Scientist: Which surface of this YolD-like family protein from Kurthia does the nanobody cover?

The target is: MKEKCFDIAFTEEEVKEFLDLMDMEPKNNRQLPHMFPMIACKFAQELYIWSSPPILRKQNCIMYETMYVNHVYHVKIYITNPIKKRHIMYVQQIIKIYDEEKCLFEGESDLIWNDISSL

The starting nanobody is: QWQLVESGGGLVQAGGSLRLSCTASGFIFSFSSFGWYRQTAGNEREWVAFIAPGGGTNYADSVKGRFTISRDNAKNTVYLQMNSLKPEDTAVYYCAADGVFSPTLPDYWGQGTPVTVSS

Co-folded model of the target and the binder:
Amino acid sequence: MKEKCFDIAFTEEEVKEFLDLMDMEPKNNRQLPHMFPMIACKFAQELYIWSSPPILRKQNCIMYETMYVNHVYHVKIYITNPIKKRHIMYVQQIIKIYDEEKCLFEGESDLIWNDISSL
Amino acid sequence: QWQLVESGGGLVQAGGSLRLSCTASGFIFSFSSFGWYRQTAGNEREWVAFIAPGGGTNYADSVKGRFTISRDNAKNTVYLQMNSLKPEDTAVYYCAADGVFSPTLPDYWGQGTPVTVSS
């Protein structure tokens, strides 16, 4: 299992760009939308060896407490070892985001490869 | 609205070099992952190179050591430097980007830029 840890702060500008892309109005200028922290998963994409890019099969997340712009969070991303079934290889990516020691956000993404030759 | 625009393709002799550019708009560029793919007539698109928001890169075995992917976040632009070109590198080259929440490529495609490598 591979792991990446880093600190991140989300800006008002990034949240505004996200809301504009989703055609949504802000509920509060300083609060992060519930799914927005999942964007931090992209910082771990290079950890997995890619003979071809995978397919996103399923994604879920939970925000336990409100998160805010311009606040520094600690991010942990875990990538499971590949599991192969028939012609399909499976990997799960898990993200957890902390304020100091308290976990505020969890997410999971199921990734697959349909081509056995991309082992 | 998002847009990916490739440029820099053309005709070049074997052993030569080209630099492809992909300008992105309508993305949260600093959190976006990008890739280059290529396609020959009658075949599926082949992954060539990948770059993550943090600058980590990966390459297909067929181009390692010859191609370099890079990004300039200030210009919202991704590059593919192609050196030591071979006739088998002849293809239409596509820029691709991931989705807002997707930890994977590709969700979005450019229109493509043709590259011809003559012997």

Colleague: It covers a mostly helical face, where hydrophobic side chains lie among glutamates and a lysine, and a neighbouring proline-containing loop. The structures and outcomes here are all computed predictions, with no experiment behind them. Numbering runs sequentially along each chain, without an antibody scheme.

Scientist: Call the best design so far the template. What do F50D in CDR2 and G99I in CDR3 do to it?

Colleague: The variant ranks far worse. In the template, binder Phe50 rests against target Gln45 and Glu46, and binder Gly99's backbone hydrogen-bonds to target Lys42. The variant cannot be placed reliably, so charge repulsion and crowding are only possible explanations.

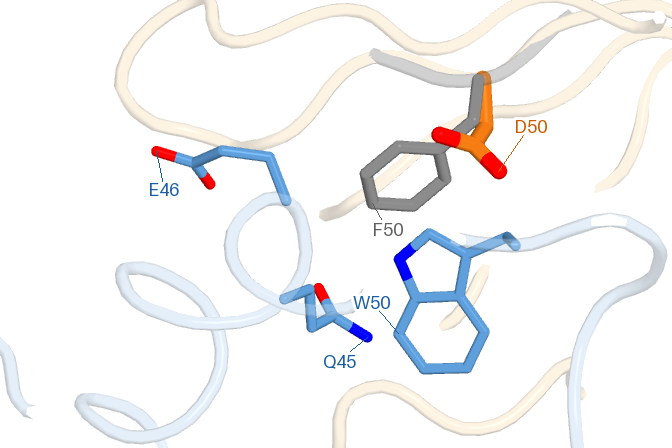
F50D, overlaid on the earlier pose near target Gln45, Glu46 and Trp50, with the old side chain gray, the new orange and target residues blue. In every panel, a dashed line is a polar contact in that particular model; the description keeps to bonds found in a majority of the models.

Scientist: How about G99Q with F101Y in CDR3?

Colleague: That also ranks far worse, with no dependable binding geometry. Binder Phe101 originally lies against target Phe18 and Met35. Both variants so far replace Gly99, hinting that space there is tight, but neither isolates it.

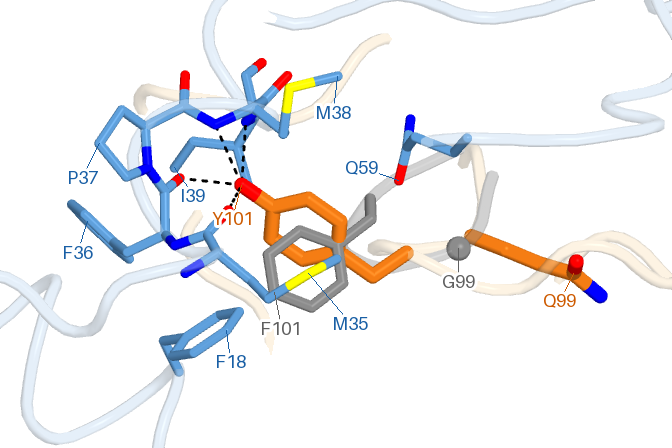
F101Y and G99Q, with target residues including Phe18, Met35 and Gln59.

Scientist: And V100I, between those positions?

Colleague: The ranking is about the same, so valine stays. Either residue touches target Phe18 and Leu21 and bonds through its backbone to Lys42. The extra carbon seems to add little.

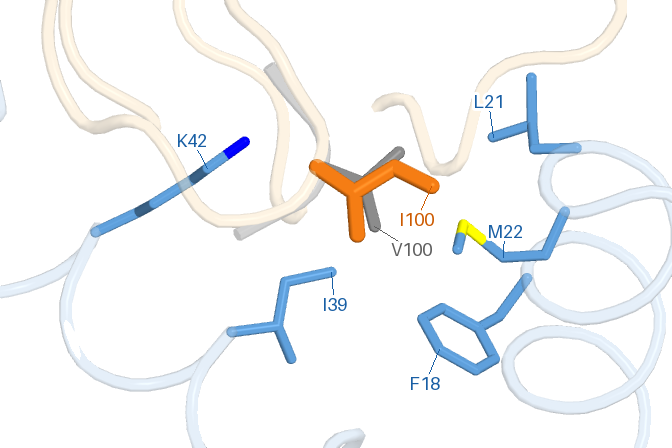
V100I beside target Phe18, Leu21 and Lys42.

Scientist: What about P53V in CDR2?

Colleague: The modelled interaction holds steady, and proline is kept. Valine, similarly small and nonpolar, covers the same target residues, Lys42 and Phe43.

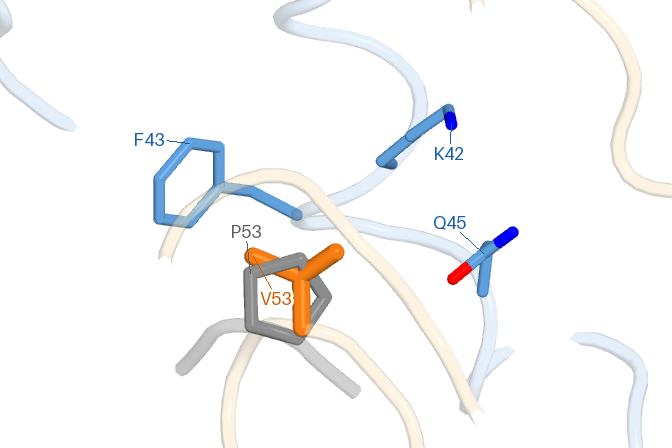
P53V with target Lys42, Phe43 and Gln45.

Scientist: What does T104G do in CDR3?

Colleague: The modelled interface improves, making this the template. Threonine leans on target Pro54, whereas glycine only grazes Gln45 and Pro53. Those contacts don't explain the gain; perhaps the binder loop settles more easily without a side chain.

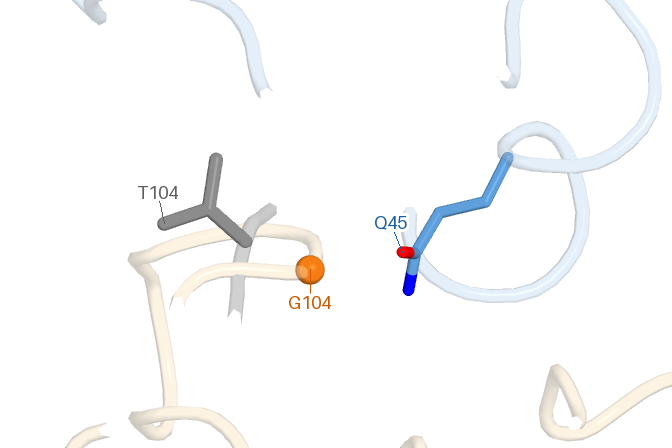
T104G near target Gln45, with the old binder overlaid on the new pose.

Scientist: And S33N in CDR1?

Colleague: The modelled interaction gets much stronger, and the change is carried forward. Serine hydrogen-bonds to target Gln45, while asparagine here just brushes it and Lys42. The benefit may be indirect: binder Ser102 gains a backbone hydrogen bond to target Lys42, and binder Pro103 meets target Pro54.

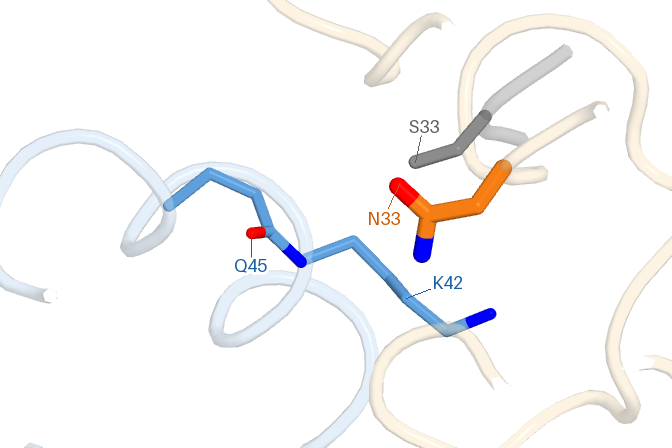
S33N beside target Lys42 and Gln45.

Scientist: How does P53V fare on this template?

Colleague: Again it ranks about level and is left out. Valine simply reproduces proline's contacts with target Lys42 and Phe43.

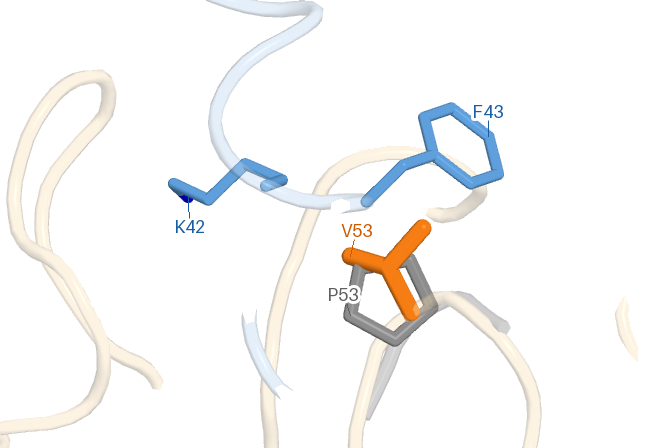
P53V with target Lys42 and Phe43.

Scientist: Suppose P53V comes with I28L in CDR1?

Colleague: Then the modelled interface deteriorates sharply. Leucine keeps isoleucine's contacts with target Glu14, Glu17, Phe18 and Leu21 and adds Ile39, but the binder's recently gained Ser102 and Pro103 contacts disappear. Since P53V alone is neutral, leucine's different branching is the likelier cause.

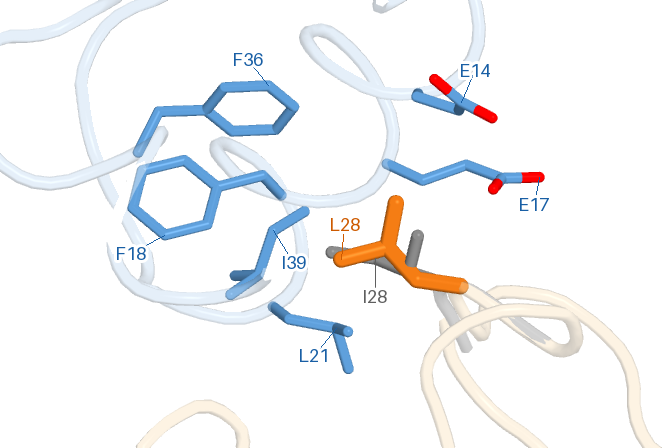
I28L among target Glu14, Glu17, Phe18, Leu21 and Ile39.

Scientist: What about S30R in CDR1 with G54E in CDR2?

Colleague: This pair ranks better and joins the template. The old serine and glycine hardly reach the target. Binder Arg30 forms a salt bridge with target Glu14 and a hydrogen bond to Ala9's backbone. Binder Glu54 pairs with target Lys4 and touches Phe43, though it sits near the like-charged Glu46. Complementary charges probably help, but neither change can be credited alone.

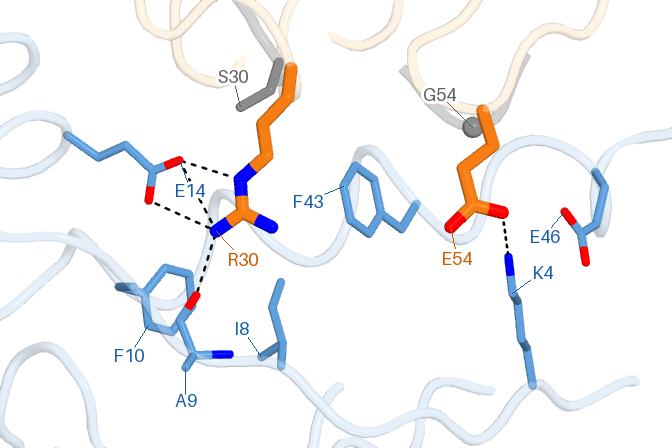
S30R and G54E with target Lys4, Ala9, Glu14, Phe43 and Glu46.

Scientist: And R30F together with G104W?

Colleague: The modelled interaction gets much weaker. Phenylalanine touches target Phe43 but gives up arginine's salt bridge and hydrogen bond. Tryptophan reaches target Trp50 and Pro54, while binder Ser102 and Pro103 lose contacts. The added bulk apparently fails to repay those losses.

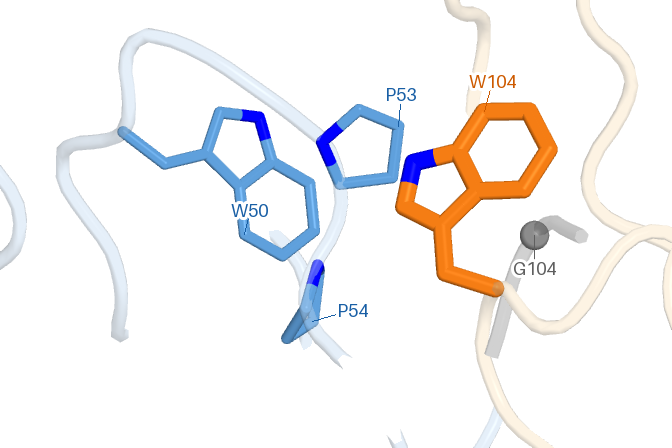
G104W beside target Trp50, Pro53 and Pro54.

Scientist: What happens with I28K?

Colleague: It ranks far worse. Lysine stays against target Glu14 and Glu17, adding a backbone hydrogen bond to the latter, but loses isoleucine's contacts with Phe18 and Ile39. Despite the nearby acids, this position seems to need hydrophobic packing.

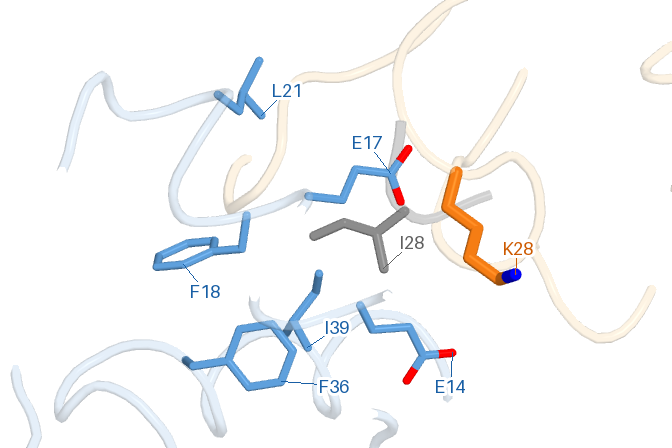
I28K with target Glu14, Glu17, Phe18 and Ile39.

Scientist: How about F27N in CDR1 plus G104Y?

Colleague: The modelled interface deteriorates greatly. Binder Phe27 only skims the target, whereas asparagine hydrogen-bonds to target Glu17, and tyrosine lies against target Gln45, Pro53 and Pro54. Yet binder Ile28 loses target Phe18 and Ile39, suggesting that CDR1 shifts off its hydrophobic seat.

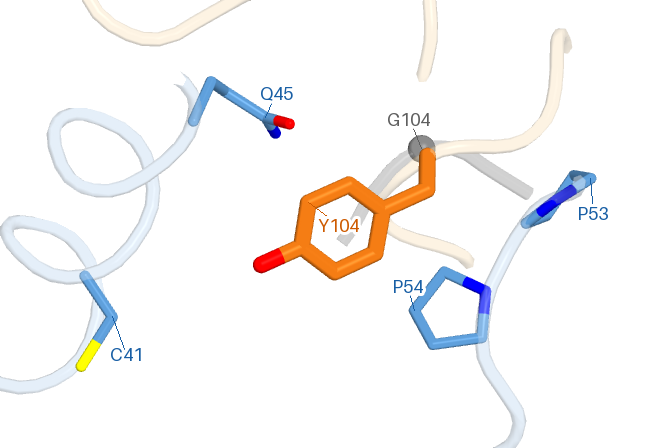
G104Y near target Gln45, Pro53 and Pro54.

Scientist: What does N33D do?

Colleague: The modelled interaction gets weaker. In this template, binder Asn33 hydrogen-bonds to target Gln45. Aspartate instead forms a salt bridge with target Lys42, which loses its bridge to binder Asp98 and its contacts with binder Phe31. The new charge may compete for an already engaged lysine.

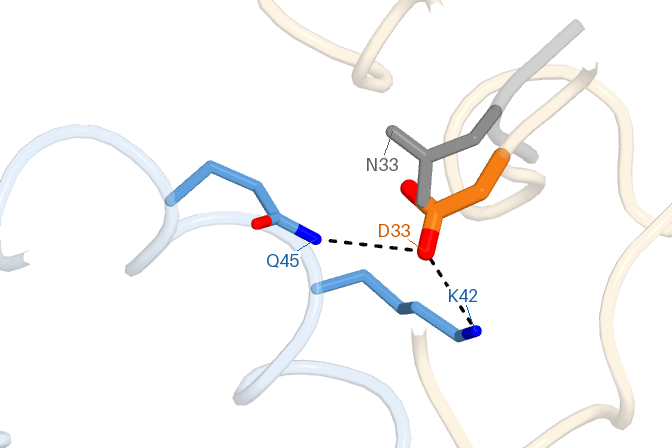
N33D beside target Lys42 and Gln45.

Scientist: And L105I in CDR3?

Colleague: The ranking is essentially unchanged, so leucine remains. It rests on target Pro53 and Ile55, while isoleucine makes only glancing contact with Pro53 and Pro54. New contacts elsewhere may compensate.

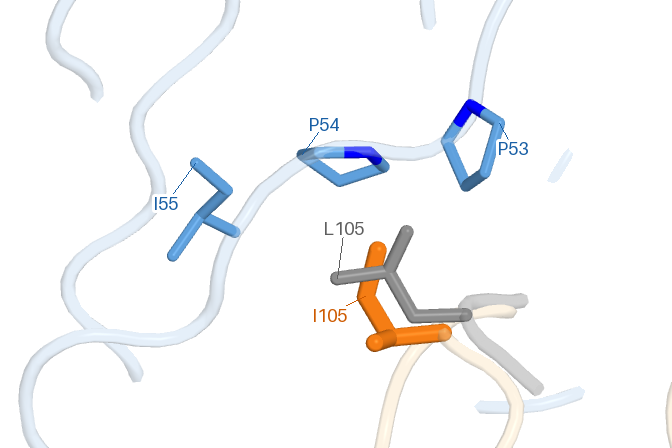
L105I with target Pro53, Pro54 and Ile55.

Scientist: What about G104A?

Colleague: That variant ranks worse. Alanine presses on target Pro53, but binder Ser102 loses its backbone bond to target Lys42, and binder Leu105 leaves target Ile55. Even a methyl group appears to disturb CDR3.

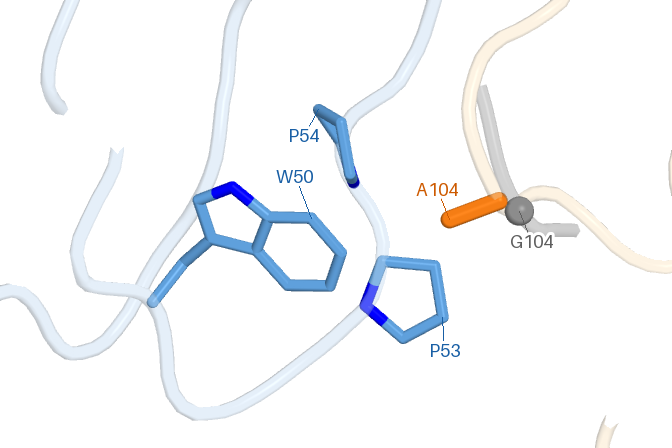
G104A near target Trp50, Pro53 and Pro54.

Scientist: And F27K combined with N33D?

Colleague: The modelled interface deteriorates severely. Lysine reaches target Glu13 and bonds through its backbone to Glu17, while aspartate again pairs with target Lys42. Binder Ile28 once more loses target Phe18 and Ile39. N33D alone costs less, so F27K probably adds to the damage.

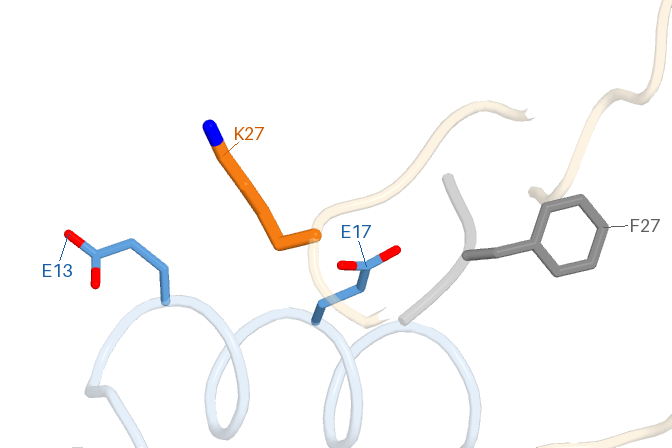
F27K near target Glu13 and Glu17, with the old binder overlaid on the new pose.

Scientist: Which design comes out best overall?

Colleague: The one carrying S30R, S33N, G54E and T104G, which ranks far better than the start and has a confidently predicted interface.

Its sequence is: QWQLVESGGGLVQAGGSLRLSCTASGFIFRFSNFGWYRQTAGNEREWVAFIAPEGGTNYADSVKGRFTISRDNAKNTVYLQMNSLKPEDTAVYYCAADGVFSPGLPDYWGQGTPVTVSS

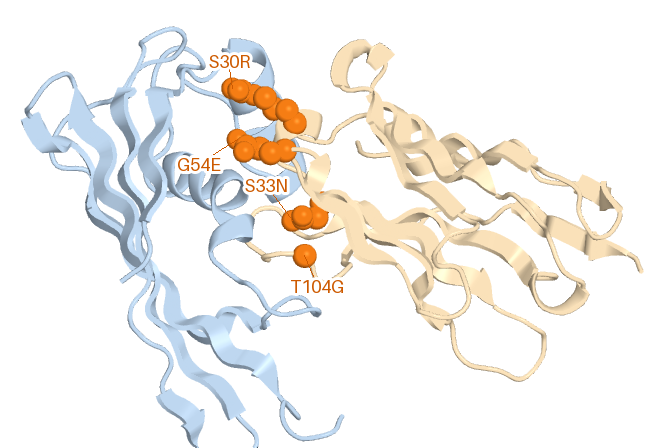
The final complex, with the target pale blue, the binder pale orange and side chains that differ from the start as orange spheres.

Scientist: So what does this target want from a binder?

Colleague: The predictions favor a hydrophobic centre, with binder Ile28, Phe31, Val100 and Phe101 covering the patch around target Phe18, Ile39 and Phe43. Target Lys42 is held by binder Asp98 and the backbones of binder residues 31, 99, 100 and 102. Around that centre, they favor neutral asparagine at binder position 33, glycine at 104, and Arg30 with Glu54 facing target Glu14 and Lys4.

Similar nonpolar side chains are tolerated at binder positions 53, 100 and 105. The predictions argue against leucine or lysine at 28, aspartate at 33 and added bulk at 104, and, from paired changes only, against replacing Gly99 or making Phe27 polar. Extra contacts seem a poor trade when they cost Ile28's packing or the bonds around target Lys42.